A minibinder against an Actinomycetes glycosyl hydrolase-related protein

Let's begin with the surface our binder covers. On this glycosyl hydrolase-related protein from Actinomycetes, it is a patch of short strands and neighboring loops, with a mix of nonpolar and charged side chains.

Here is the target: MAGGYAMNLPLLTVKGGAAAVPDPLVTTDGDAAVIEAIKLADDRSGDVIVRLYESLGGQAATVVRPAFPIASVVETDLLERPIAEVAHDGGGVPLRLRAFQIRTLRIRPCPGLRR

And here is the starting minibinder, 78 residues long: QPPADRPRTVLGIWRTPDGRSAARAFALRGDRLRPLSLAEALDPDREEEPPRESESRTVEEYRRADGMRLYLNRVEIQ

Predicted complex (target, then binder):
């Protein structure tokens, strides 16, 4: 069957139904910071790359919340090269974004994640 | 080319009712999406068997029901 769907399918909001959306793998707080992409790191380390941007044209604060415990966080460039360590509290990554800023995080899960 | 039956990882990105941005990985095989656990999403050697209908929904069902935008992850995850 030809699937026919484009990468950027239109957003449709459907009310009602018991159909559960699966629990998210990552969320951001608030309505200004938007997840643009998630991928596994190219080096196959098990690290998770999260790219997000500020969408409303103002300065924003958010917390990036993975569904897994955090061992470390670094900010990277678009080629996954590390720039700086980023503070976290084990479950969340507080960030500030300038208007329309893009930030890319490389998040290392705590060992034992695969159980 | 990956083997024909190896799943592709697809990212769903949506807004929760309380306004947060949320994302989840799915295995795409044929026209069906099966939500991946974190361990499955992070396993580069995972094999995807044909999903049972109780464990998956079609791409159409997710688009209609959840307001989800679907993105292919990079297909060369390996």
């Amino acid at each position: 069957m030809a699937g026919g769907y484009a990468m950027n399918l239109p957003l449709l909001t459907v009310k009602g139904g018991a159909a559960a959306v699966p629990d998210p793998l990552v969320t951001t707080d608030g309505d200004a910071a938007v997840i643009e992409a998630i991928k596994l790191a190219d080096d196959r380390s098990g690290d998770v790359i999260v790219r997000l941007y500020e969408s409303l044209g103002g300065q924003a604060a958010t917390v990036v919340r993975p569904a897994f415990p955090i061992a470390s966080v670094v900010e990277t460039d678009l080629l996954e090269r590390p720039i700086a360590e980023v503070a976290h509290d084990g479950g969340g990554v507080p960030l500030r974004l300038r208007a329309f800023q893009i930030r890319t995080l490389r998040i290392r899960p705590c060992p034992g994640l695969r159980r | 080319q990956p083997p024909a039956d190896r799943p592709r990882t697809v990212l769903g990105i949506w807004r929760t009712p309380d306004g947060r941005s949320a994302a989840r990985a799915f295995a795409l095989r044929g026209d069906r999406l099966r939500p991946l656990s974190l361990a499955e999403a992070l396993d580069p050697d995972r094999e995807e068997e044909p999903p049972r209908e109780s464990e998956s929904r079609t791409v159409e069902e997710y688009r209609r029901a959840d307001g989800m935008r679907l993105y292919l992850n990079r297909v060369e995850i390996q």

Every structure and effect you will meet is a model's prediction, unverified by measurement. Each design makes its swaps in the parent sequence, meaning the best one so far, and only an improvement replaces that parent.

Design 1. We start with A23E/D31A. Binder Ala23 pairs its backbone with target Leu25 and Val26 and rests against target Ile35 and Ile38, while binder Asp31 has no lasting contact. Placed in the parent sequence, these swaps shift predicted binding very unfavorably. The model cannot place the binder reliably. Burying a charge among nonpolar residues is a plausible cause, though neither swap is tested alone.

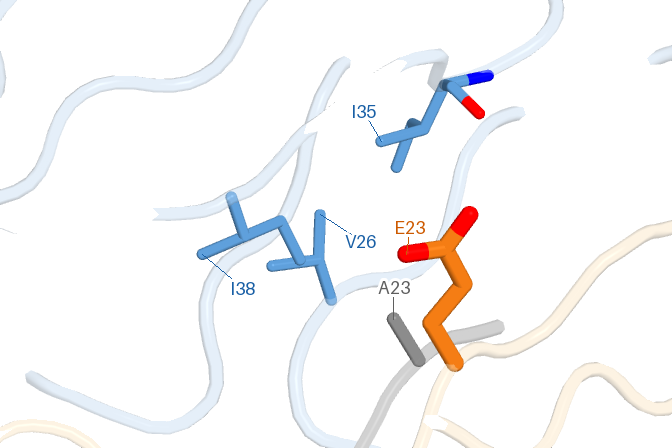
A23E beside target Val26, Ile35 and Ile38, with the old side chain gray, the new one orange and target residues blue. These views use one predicted model apiece and draw its polar contacts as dashes; only those that persist from model to model count as bonds in the text.

Design 2. E60V/A65L changes the binder's second helix, where Glu60 has no stable partner and Ala65 grazes target Val14. The binder bearing them is predicted to underperform the parent sequence. Its Val60 reaches target Leu12, its Leu65 holds on to nothing, and the pose shifts. Contacts lost with target Asp23, Pro24 and Ile38 may outweigh the gains.

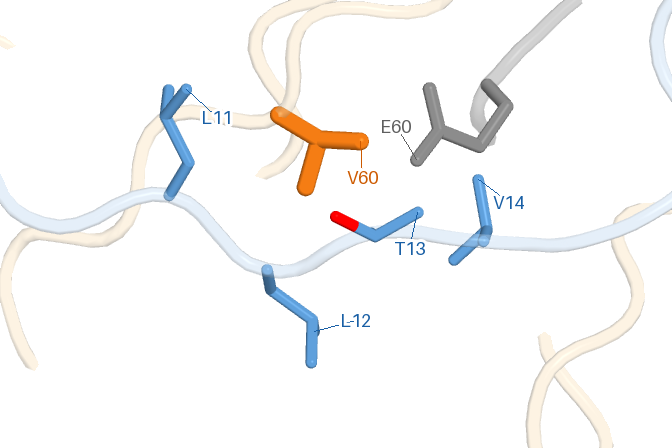
E60V near target Leu12 and Val14, with the old binder laid onto the new pose.

Design 3. Now take R24I/R64L. Binder Arg24 lies along target Pro22 to Pro24, hydrogen-bonding to the Asp23 backbone, and binder Arg64 brushes target Leu12. When the pair is modeled, the complex is essentially unaffected. The new Ile24 loses the hydrogen bond but still covers both prolines, which may be enough.

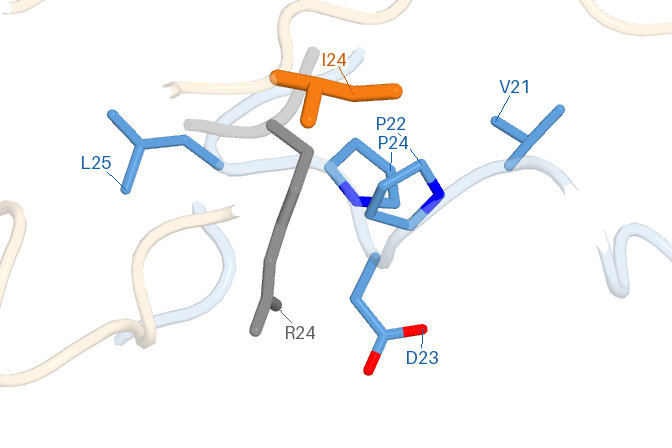
R24I beside target Pro22, Asp23 and Pro24.

Design 4. L11F sits in the binder's first strand, where Leu11 touches target Ile38. In terms of predicted binding, it makes the binder superior to the parent sequence, so we carry it forward. The pose adjusts, and the ring meets target Leu25, Ile38, Lys39 and Leu40, probably covering nonpolar surface that leucine cannot reach.

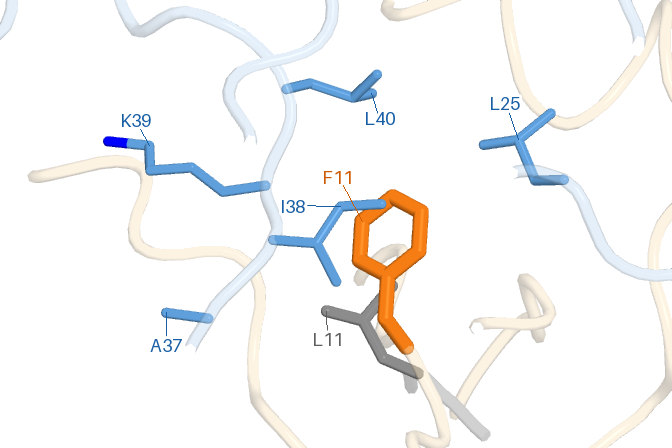
L11F with target Leu25, Ile38, Lys39 and Leu40.

Design 5. R6A/F11L replaces that ring along with binder Arg6, which sits near the like charge of target Arg44. Checked in silico, this looks like a large downgrade. The restored Leu11 reaches only target Ala37 and Ile38. Given design 4, losing the ring probably outweighs any relief of repulsion, although R6A may have its own cost.

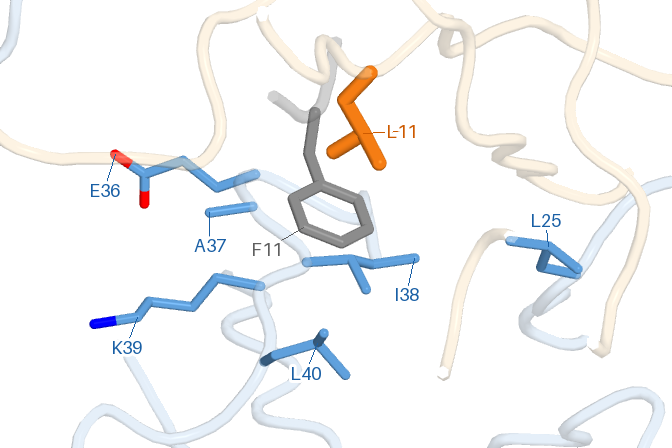
F11L with target Leu25, Ala37 and Ile38.

Design 6. Further along the binder strand comes I13L, where Ile13 leans on target Ile35 and Ile38. We model this swap, and it appears to leave binding about the same. In a shifted pose, binder Leu13 keeps the contact with target Ile35, so either aliphatic shape seems to serve.

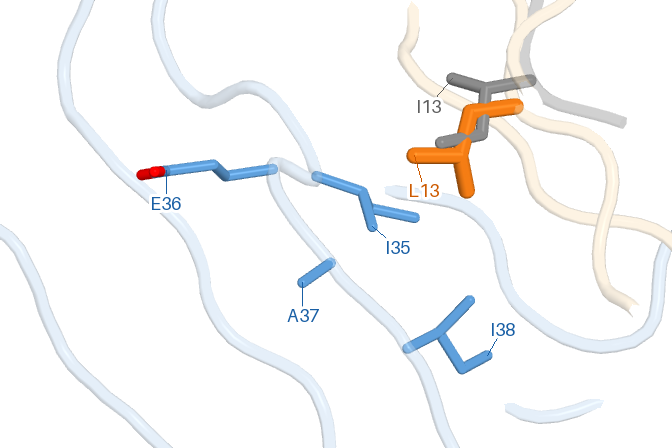
I13L near target Ile35 and Ile38, with the old binder laid onto the new pose.

Design 7. Consider F11Y/L42F. Binder Phe11 covers target Leu25 and Ile38 to Leu40, while Leu42, in the binder's first helix, meets target Phe68 and Pro109. In the parent sequence, these swaps shift modeled binding sharply for the worse. The binder moves, its Tyr11 loses target Leu40, and its Phe42 meets target Leu25, Val48 and Phe68. A hydroxyl in nonpolar surroundings or the added bulk on the helix could be responsible.

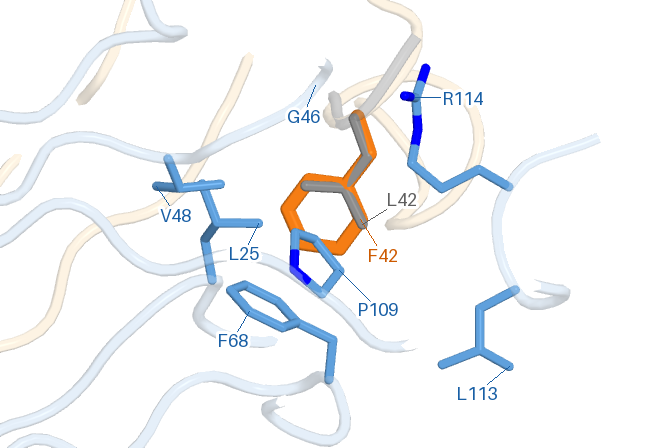
L42F among target Leu25, Val48, Phe68 and Pro109.

Design 8. With T9R/D66L, we change binder Thr9, which contacts target Leu40, and binder Asp66, which skims target Leu9. The binder bearing both outperforms the parent sequence in the model and takes its place. Its Arg9 stays on target Leu40, and its Leu66 finds target Val21. Leucine should suit that nonpolar neighbor better than aspartate, but we cannot divide the credit.

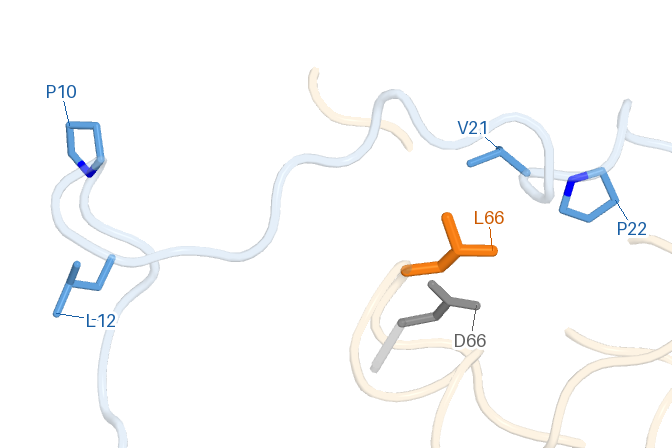
D66L near target Leu12, Val21 and Pro22.

Design 9. E55N alters binder Glu55, a loop residue with no regular target partner. When it is modeled, the complex is stabilized, and we keep the swap. The asparagine has no partner either, so the contacts do not explain this result.

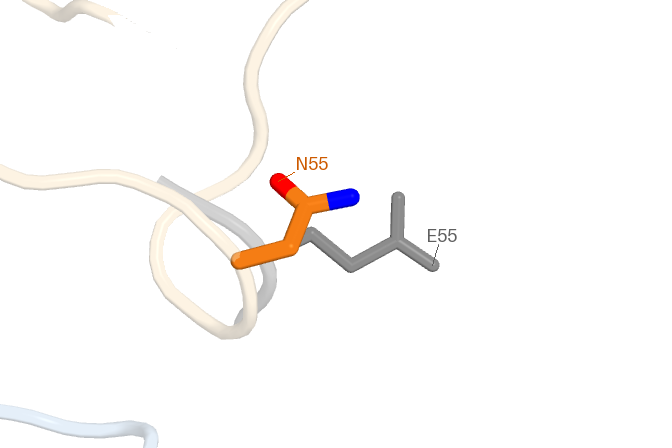
E55N, with no target residue close enough to draw.

Design 10. E53V/R64K changes binder Glu53 in a loop and Arg64 in the second helix, neither consistently touching the target. For predicted binding, the result is on par with the parent sequence. The replacements also stay off the target, which may be why.

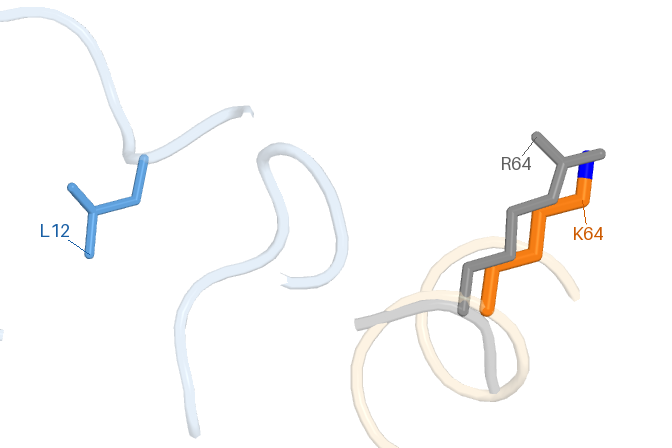
R64K near target Leu12.

Design 11. Next is Y62Q/L66W. Binder Tyr62 rests on target Pro22, and binder Leu66 on target Val21 and Pro22. Checked computationally, the pair looks like a downgrade. The pose shifts, the glutamine lets go, and the tryptophan holds only target Val21. Uncovering the proline is a likely cost, and either swap could contribute.

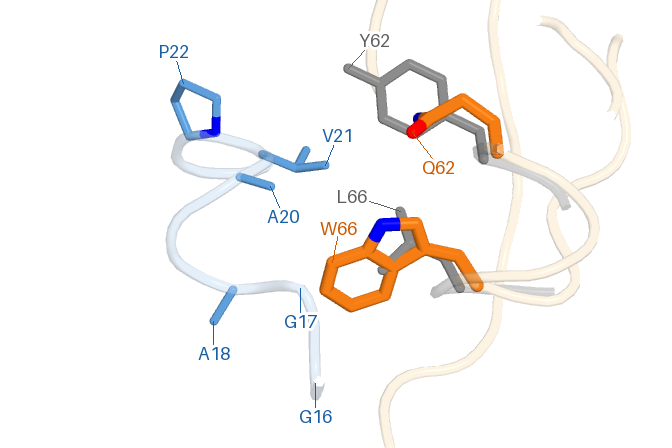
Y62Q/L66W beside target Ala20, Val21 and Pro22.

Design 12. S21D/R69M involves binder Ser21, which nestles against target Thr28, Val34 and Ile35, with hydrogen bonds to Thr28 and the Ile35 backbone. Binder Arg69 bonds to the backbone of target Ile35 and Glu36. What we model here appears to impair binding severely. The aspartate keeps the hydrogen bonds but loses the packing against target Thr28 and Val34, and the methionine makes no lasting contact. A charge in tight quarters, the lost arginine bonds, or both may explain it.

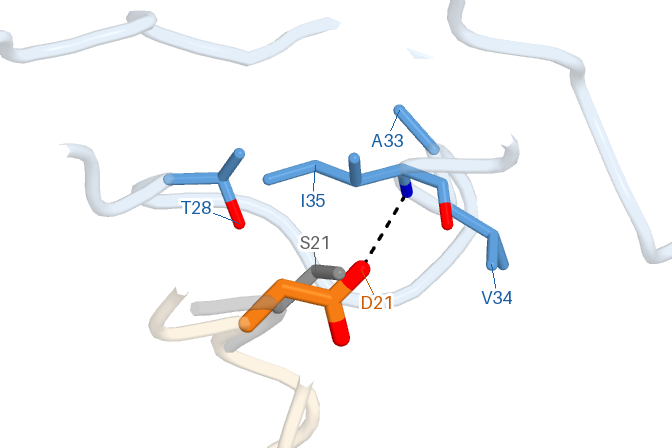
S21D with target Thr28, Val34 and Ile35.

Design 13. In Y71L/R74G, binder Tyr71 starts against target Ala37, and binder Arg74 has no settled contact. Placed in the parent sequence, the swaps shift predicted binding favorably, and both go forward. The leucine stays on target Ala37, while the glycine just grazes target Ala37 to Lys39. Smaller residues may fit more easily here, though the contacts offer little explanation.

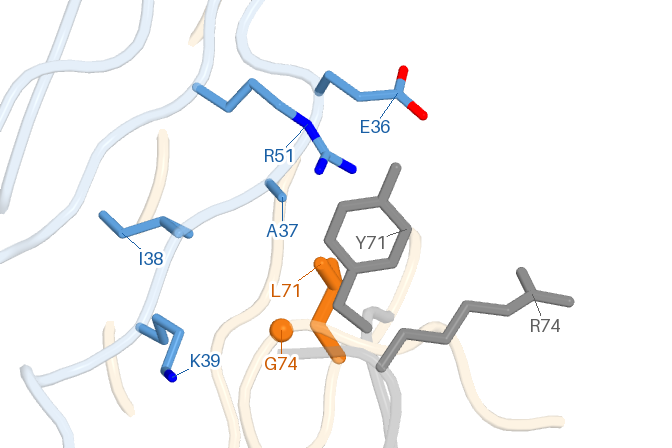
Y71L/R74G near target Ala37, Ile38 and Lys39.

Design 14. A23L/N73W returns to binder Ala23, paired with target Leu25 and Val26 and touching Ile38. Binder Asn73 lightly brushes target Lys39, Leu40 and Asp42. The binder bearing these swaps is predicted to fall far short of the parent sequence. Both larger side chains add contacts, but binder Arg9, Phe11 and Ile13 lose target Leu40, Lys39 and Ile35, respectively. The extra bulk may pry the binder's first strand away.

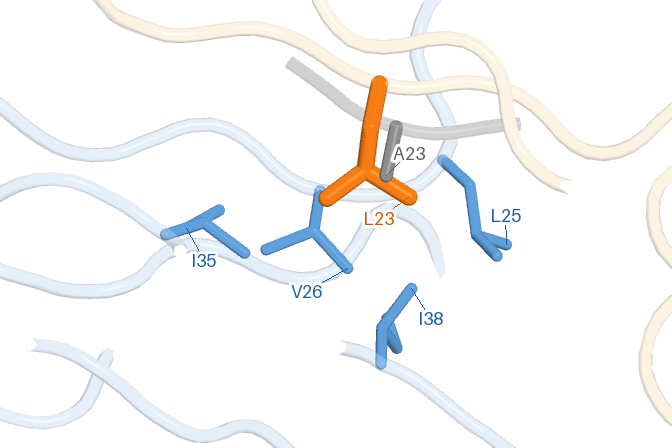
A23L among target Leu25, Val26, Ile35 and Ile38.

Design 15. R24K replaces binder Arg24, which now touches target Pro22 and bonds to the Asp23 backbone. When it is modeled, the complex is about as stable as before. Lysine keeps that bond and lies along target Pro22 to Pro24. As with isoleucine earlier, a stretch of hydrocarbon seems sufficient.

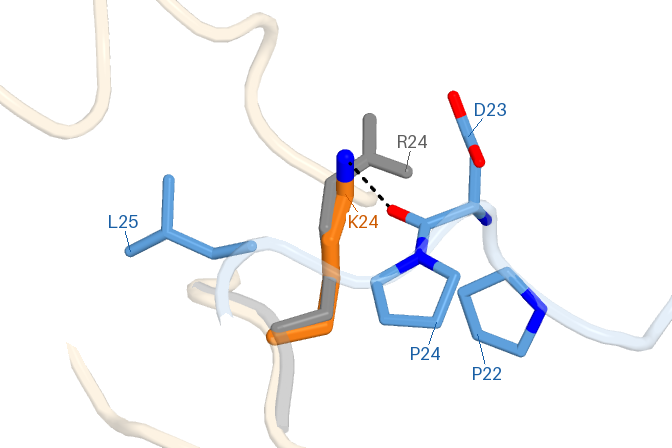
R24K beside target Pro22, Asp23 and Pro24.

Design 16. E48L/R57L changes the binder's loop residues Glu48, with no persistent contact, and Arg57, which meets target Ala20. In terms of expected binding, this leaves us level with the parent sequence. The new Leu48 stays free and Leu57 only skims target Leu12, so presumably neither buries much surface.

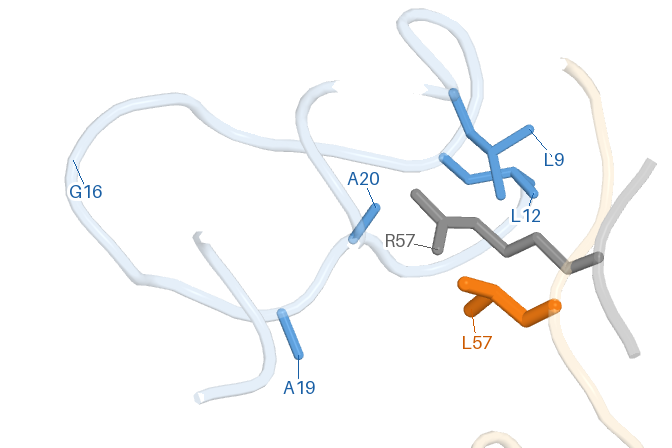
R57L near target Leu12, Ala19 and Ala20.

Design 17. Here is A65L alone, with binder Ala65 currently making no sustained contact. Checked in silico, it looks like a wash. The leucine reaches target Ala20, while binder Leu38 loses target Ala67. This points toward E60V as the liability in design 2, although the parent sequence has since changed.

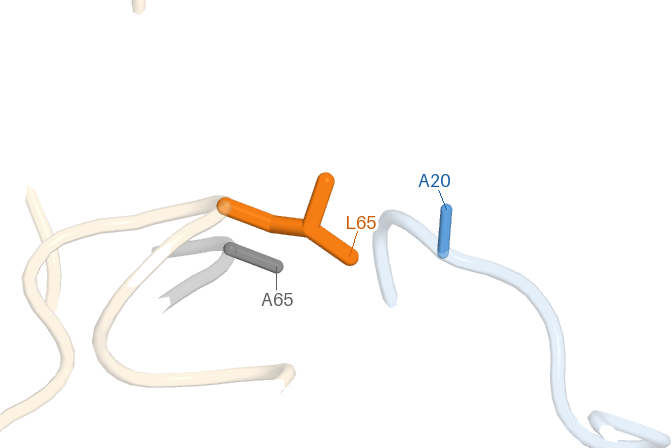
A65L beside target Ala20.

Design 18. R9K changes binder Arg9, which lies against target Leu40. What we model in this case appears to leave binding unaffected. Lysine makes the same contact, probably because both side chains offer a long hydrocarbon stem.

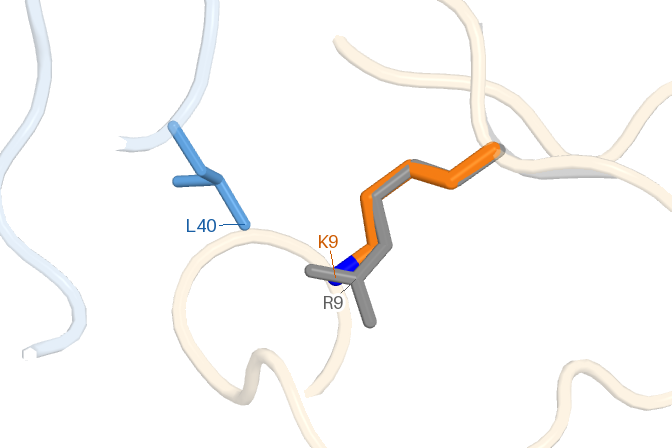
R9K beside target Leu40.

So our best is design 13, carrying T9R/L11F/E55N/D66L/Y71L/R74G. Its interface is confidently modeled, and it is predicted to bind far better than the start.

Here is its sequence: QPPADRPRRVFGIWRTPDGRSAARAFALRGDRLRPLSLAEALDPDREEEPPRESNSRTVEEYRRALGMRLLLNGVEIQ

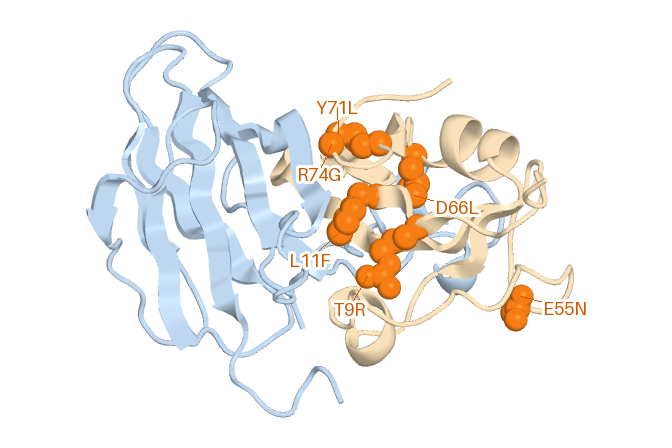
The whole final complex, with the target pale blue, the binder pale orange and side chains that differ from the start as orange spheres.

What, then, does this target want? The predictions favor a binder strand that pairs with the backbone of target Leu25, Val26 and Thr28, using small residues at binder positions 21 and 23, here serine and alanine. Designs with charge or bulk there fare much worse, though always alongside another swap.

Beside that strand, the predictions favor nonpolar cover. The clearest case is binder Phe11 over target Leu25 and Ile38. Binder position 13 accepts isoleucine or leucine against target Ile35, position 9 accepts arginine or lysine against target Leu40, and position 24 tolerates arginine, lysine or isoleucine against target Pro22.

With less certainty, since the swaps come in pairs, they favor binder Tyr62 and Leu66 over target Pro22 and Val21, binder Leu42 against target Phe68, and Arg69, Leu71 and Gly74 toward the binder's end. Binder Asn55 is favored for reasons the contacts do not reveal. Above all, the predictions argue against crowding the paired strands or enlarging a side chain merely to add contacts, because the binder may give up others in return.